How does a small helical protein hold on to a surface that is partly oily and partly charged? Nonpolar side chains need to be covered, while charges need either water or a partner. That is the problem posed by this site on a fatty acyl-CoA reductase from Cryptotermes secundus, represented here by what may be a single domain. None of these binders has been made or tested, and their structures and binding effects are all predictions.

The target: MTTMDKKGVDLRNSNILELFRGAQVLLTGATGFMGQVLMEKLLRTCQIDKLYIIIRPKKGMTEKERLKKIFDSYLYERLQREQPNCISKVVLVTGDNEQRGLGLSQEDHALLVHQVNIIFHAAATVRFDEKLTKAVAINILGTKDMLDLAREMPHLKVSYHTV

The starting 84-residue minibinder: GRRLTLEELIRDVFGVLLYFADDDPKDDKVFEILLAKLKSERRREAARRIWRRAMRRIREAKSDEEIEAIVREASGELARWVES

Each mutant is compared with the template, the best design so far. Swaps are always in the binder.

What happens with D to N at position 64 and I to N at position 67? In helix 4, D64 hydrogen-bonds to target S14, and I67 rests on target L11.

Prediction: The mutant ranks worse, and no reliable pose emerges. Removing a charge or making a nonpolar contact polar could each be responsible.

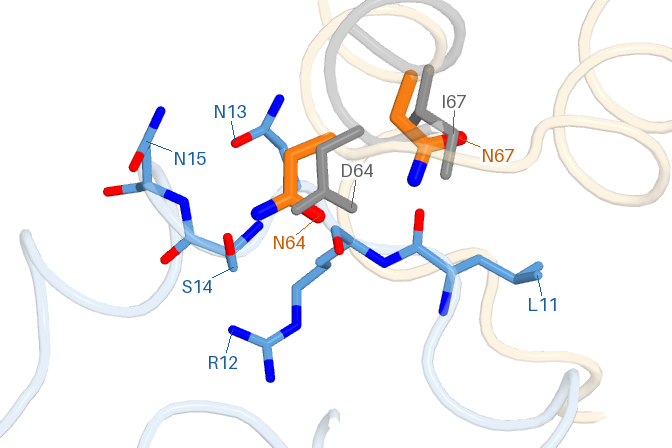
D to N at 64 and I to N at 67, overlaid on the template pose near target L11 and S14, with old side chains gray, new ones orange and target residues blue. Only one of the repeated predictions is pictured each time, with dashes for its possible hydrogen bonds; only those that persist from model to model count as bonds in the text.

How about L to W at position 6 and V to A at position 30? L6 has no regular partner, while V30, in helix 2, leans on target F33.

Prediction: The pair is expected to hurt badly, leaving the binding pose uncertain. Alanine may be too short to cover target F33, or tryptophan too bulky for helix 1.

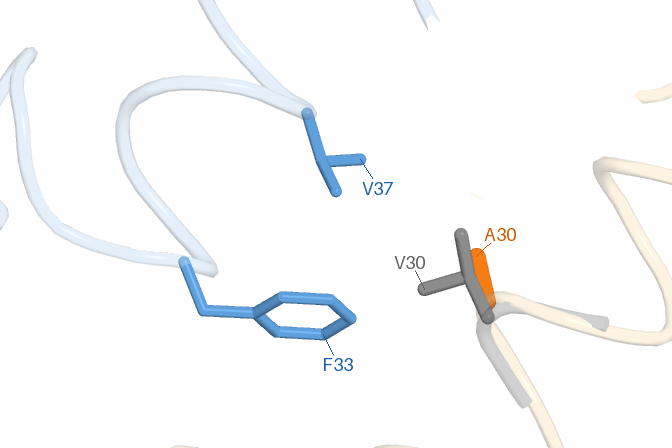
V to A at 30, overlaid on the template pose near target F33 and V37.

What follows from L to I at position 9, D to R at position 12 and E to L at position 68? L9 grazes target M34, D12 grazes target T162, and E68 lies against target I16.

Prediction: This mutant ranks better and becomes the template. In a shifted pose, R12 reaches target M34 and hydrogen-bonds to the backbone of target T162 and V163. L68 offers target I16 a nonpolar neighbor, while I9 has no steady contact. Arginine's reach and leucine's oiliness are both plausible contributors.

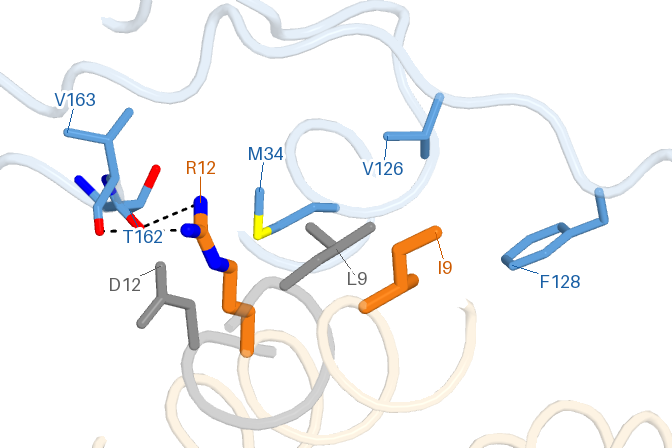
D to R at 12 and L to I at 9, near target M34, T162 and V163.

Now, what of A to G at position 21 and K to Q at position 26? A21 is a loop residue without a stable partner. K26 forms a salt bridge with target E40 and touches target Y74 and L75, but sits near the like charge of target R44.

Prediction: These swaps are expected to hurt. Q26 hydrogen-bonds to the backbone of target L75 and G21 brushes target R12, but the salt bridge goes, as does binder F20's backbone hydrogen bond to target K41. The losses may outweigh the gains here.

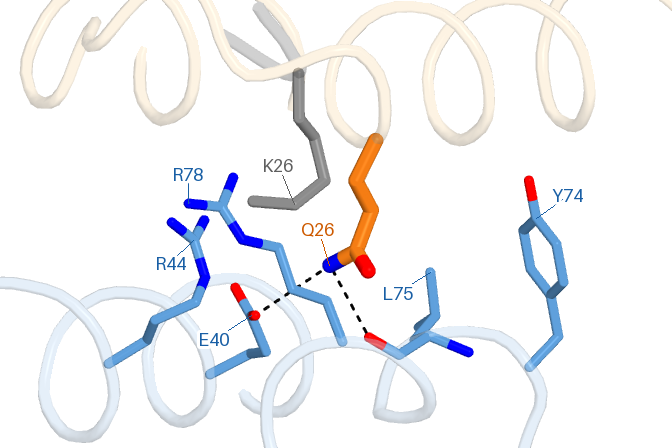
K to Q at 26, near target E40, R44 and L75.

What do L to Y at position 18 and A to L at position 21 do? Neither original residue consistently meets the target.

Prediction: The mutant ranks far worse. The new side chains find no partners either, and the pose moves, separating binder L17 from target V37 and binder F20 from target F120. The added bulk may disturb the end of helix 1.

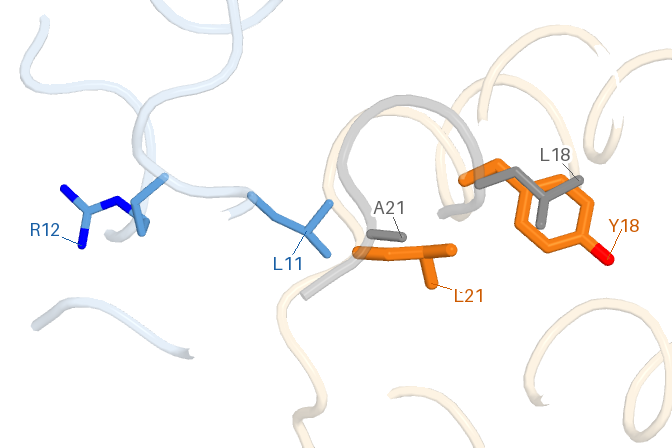
A to L at 21 and L to Y at 18, near target L11 and R12.

And R to Q at position 3, L to W at position 18 and Y to F at position 19? Only Y19 has lasting contacts, with target I16, L17 and F20.

Prediction: Together they are expected to hurt. Q3 and W18 stay unengaged, while F19 trades target L17 for M146 and A150. The binder repositions and loses its backbone hydrogen bond to target K41, but no single swap can be blamed.

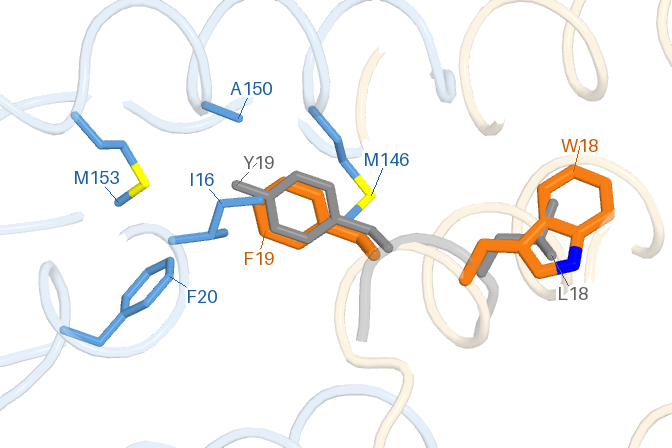
Y to F at 19 and L to W at 18, with the old binder overlaid on the new pose, near target I16, F20 and M146.

What if A to G at position 21 and K to Q at position 26 are joined by V to I at position 71? K26 still pairs with target E40 in the template, and neither A21 nor V71 has a steady target contact.

Prediction: The trio ranks better, and all three swaps are carried forward. Q26 again bonds to the backbone of target L75, and binder I33 now meets target Y74. Since the other two swaps ranked worse without it, I71 makes the difference in this combination. It has no regular target partner, so it may act through the binder's own packing.

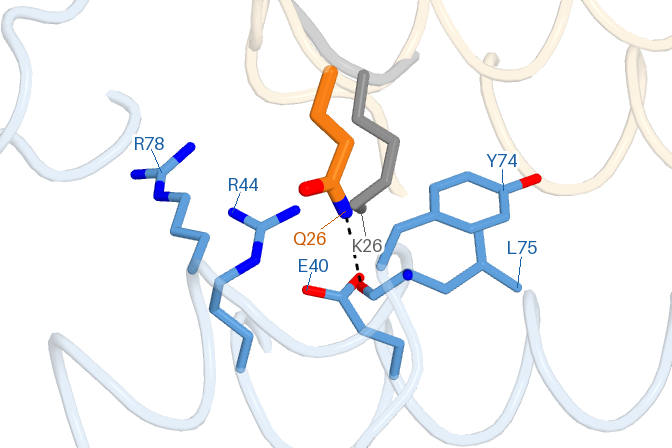
K to Q at 26, near target E40, Y74 and L75.

How does the site take V to T at both position 13 and position 30? V13 nestles among target F33, M34 and V37, and V30 also touches target F33.

Prediction: This is expected to hurt greatly. T13 loses target M34, although T30 adds target V37 and L75, and binder D22 parts from target R78. Threonine has valine's shape but carries a hydroxyl, which is probably costly to bury in this oily patch.

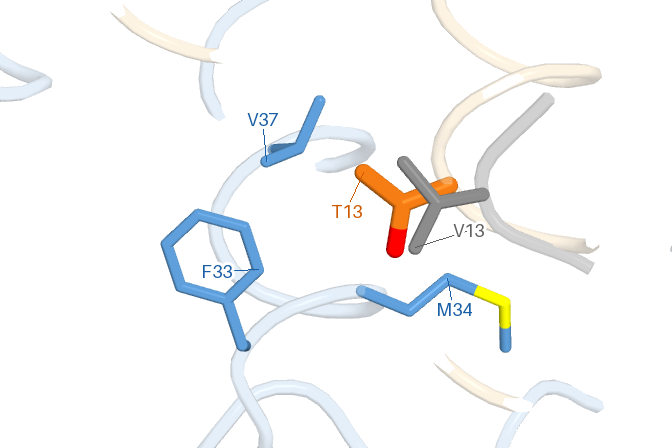
V to T at 13, near target F33, M34 and V37.

What about V to I at position 16 alone? This helix 1 valine sits against target L38.

Prediction: The swap is expected to help, and it enters the template. With a shift in pose, binder I16 keeps target L38 and also reaches target F128. The extra carbon likely fills nonpolar space that valine leaves open.

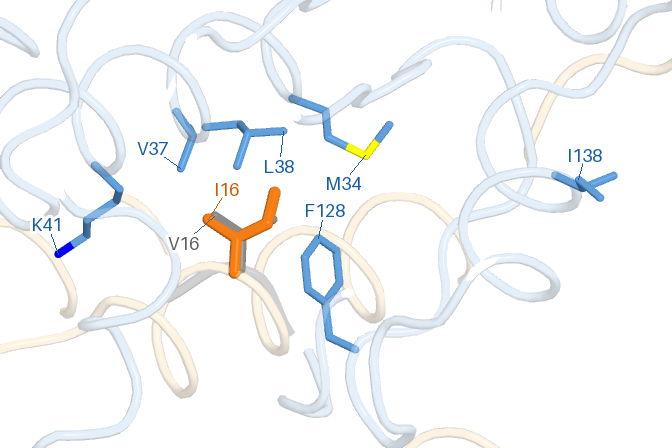
V to I at 16, near target L38 and F128.

Where does Y to K at position 19 lead? The tyrosine covers target I16, L17 and F20.

Prediction: Lysine ranks worse. It turns to target F128 and L132, hydrogen-bonding to the former's backbone, and binder D22 loses its salt bridges to target R44 and R78. A flexible, charged chain seems a poor cover for the patch the ring occupied.

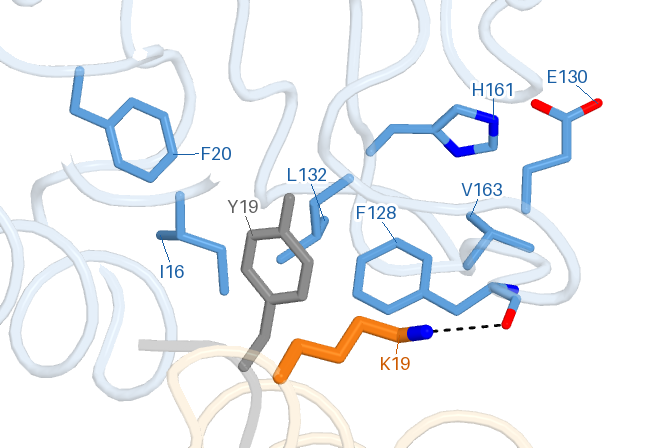
Y to K at 19, near target I16, F20, F128 and L132.

What comes of I to T at position 16? The isoleucine touches target L38 and F128.

Prediction: A large drop in rank follows. T16 retains only target L38, and binder Y19 and F20 both slip off target L17. With valine and isoleucine for comparison, this position appears to reward nonpolar bulk and penalize a hydroxyl.

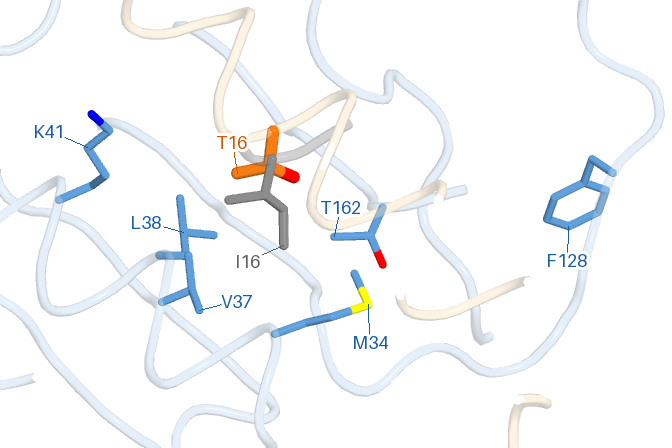
I to T at 16, near target L38 and F128.

How would Y to D at position 19, R to E at position 59 and R to K at position 72 fare? Y19 lies on target I16, L17 and F20, R59 has no fixed partner, and R72 skims target D129.

Prediction: The combination is expected to hurt severely. D19 only grazes target I16 and Y160, E59 brushes target K6, and K72 has no steady contact. A short acid replacing the ring is the likeliest cause, though it is not isolated.

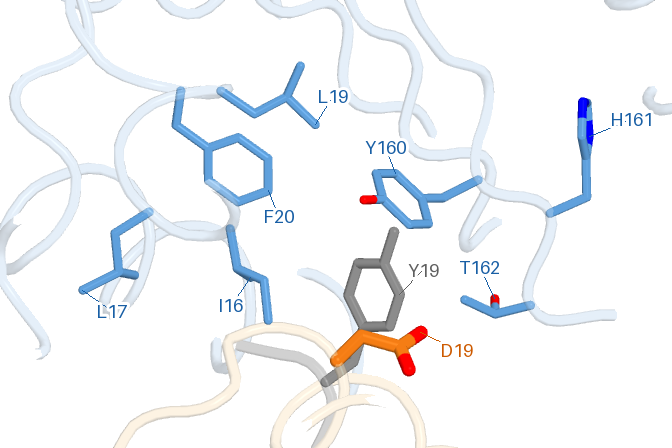
Y to D at 19, near target I16, L17, F20 and Y160.

What is the effect of F to H at position 20? This phenylalanine is surrounded by target L17, F20, L38, K41, L42 and C46.

Prediction: Histidine ranks much worse, and the binder cannot be placed with confidence. Its smaller, polar ring presumably suits this largely hydrophobic pocket poorly.

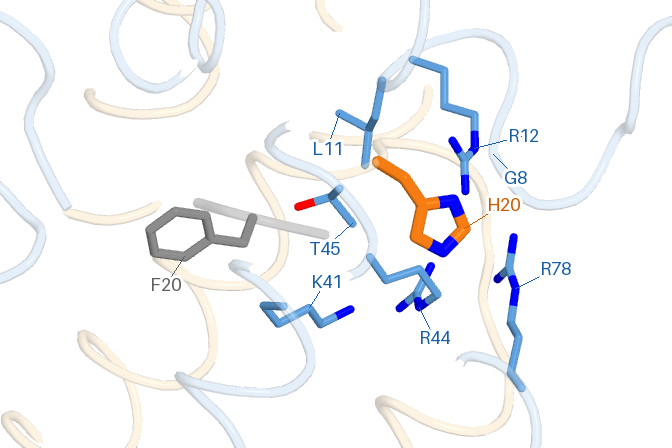
F to H at 20, overlaid on the template pose near target K41, R44 and T45.

Consider D to E at position 23, D to G at position 24 and R to K at position 59: what changes? Only D24 is steadily engaged, forming salt bridges from the loop to target R44 and R78.

Prediction: The mutant is expected to hurt considerably. G24 and K59 have no partners, and E23 just brushes target V9. Glycine probably costs the most, since it removes the salt bridges and may loosen the loop.

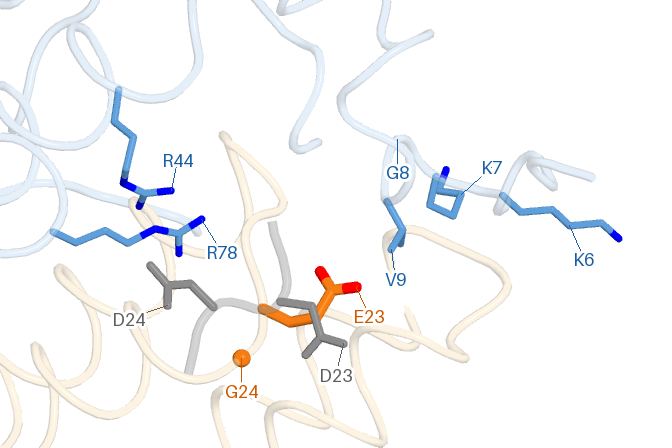
D to E at 23 and D to G at 24, near target V9, R44 and R78.

What about I to V at position 16, D to E at position 27 and L to F at position 68? Binder I16 touches target L38 and F128, D27 pairs with target K41, and L68 rests on target I16.

Prediction: This set ranks far worse. V16 exchanges target F128 for V37, E27 gives up the salt bridge, and F68 loses contact. Valine has already ranked below isoleucine, and the two larger replacements may add their own misfits.

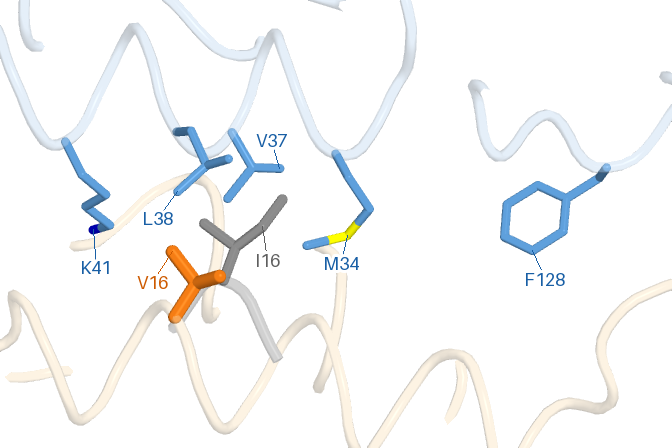
I to V at 16, near target V37, L38 and F128.

How do I to L at position 9 and R to E at position 56 compare with the template? Neither old side chain keeps a target contact.

Prediction: They are expected to help, and both join the template. The restored L9 grazes target M34, while E56, in helix 3, stays unengaged. The pose shifts, but these contacts hardly explain the gain.

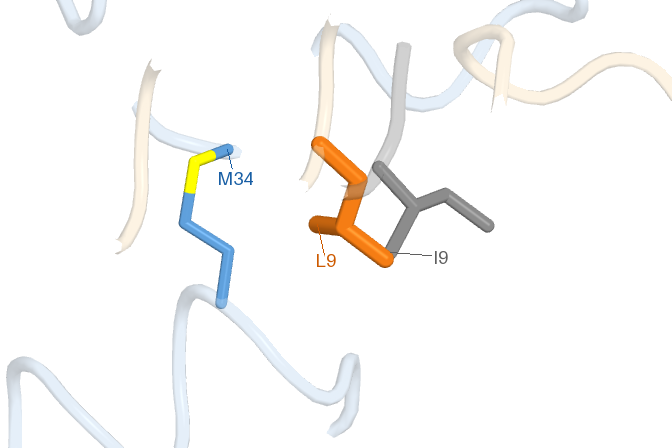
I to L at 9, near target M34.

What results from Y to F at position 19, D to Q at position 22 and R to E at position 52? Y19 covers target I16, L17 and F20, D22 forms salt bridges with target K41, R44 and R78, and R52 has no regular partner.

Prediction: The mutant ranks worse. F19 keeps the tyrosine's contacts and adds target M146 and A150, and E52 remains free. Q22 merely rests on target T45, so the lost charge is a reasonable suspect.

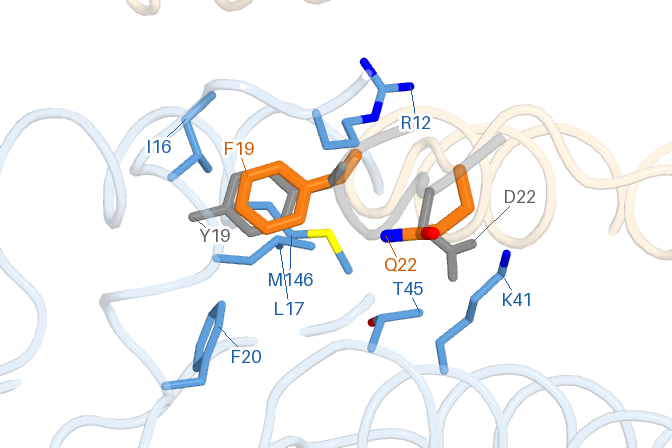
Y to F at 19 and D to Q at 22, with the old binder overlaid on the new pose, near target I16, K41 and T45.

And if we make Y to V at position 19 and D to V at position 22? The ring lies on target I16, L17 and F20, and the acid pairs with target K41, R44 and R78.

Prediction: The pair is expected to hurt a great deal. V19 touches only target I16 and M146, and V22 finds no lasting partner. Losing both aromatic coverage and charge pairing probably accounts for it.

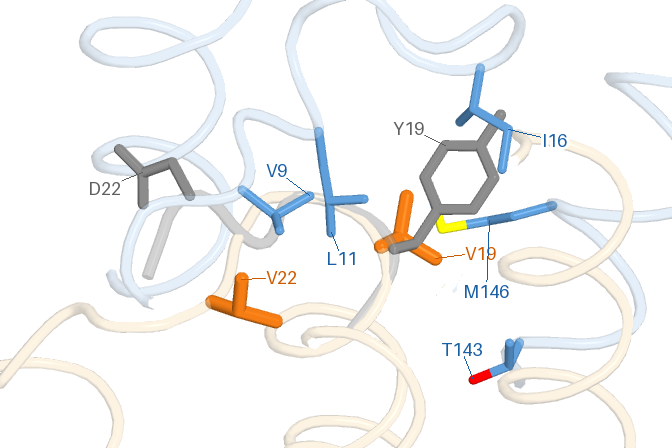
Y to V at 19 and D to V at 22, with the old binder overlaid on the new pose, near target I16 and M146.

The best design overall is the template that gained L9 and E56. It ranks far better than the start, has a confidently predicted interface, and differs from the start at R12, I16, G21, Q26, E56, L68 and I71.

Its sequence: GRRLTLEELIRRVFGILLYFGDDDPQDDKVFEILLAKLKSERRREAARRIWRRAMERIREAKSDEEILAIIREASGELARWVES

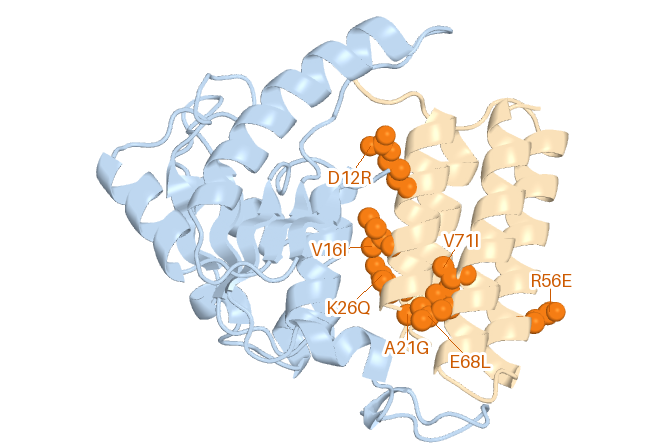
The final complex, with the target pale blue, the binder pale orange and side chains that differ from the start as orange spheres.

So what does this target want? The predictions favor a nonpolar face on binder helix 1: valine at 13 against target F33 and M34, isoleucine at 16 against target M34 and L38, tyrosine at 19 over target I16, L17 and F20, and phenylalanine at 20 in the pocket around target L38 and L42. Binder R12 adds contact with target M34, and binder V30 and L34 cover target F33.

Beside that face, they favor aspartates at 22, 24 and 27 to meet target K41, R44 and R78. On helix 4, binder D64 hydrogen-bonds to target S14, while I67 and L68 supply nonpolar cover for target I16. Several of these preferences rest on combined swaps, so those at 16, 19 and 20 are the best supported. The changes to avoid, on these predictions, are polar side chains in the oily contacts, removal of the loop's paired acids, and probably extra bulk at 18 and 21.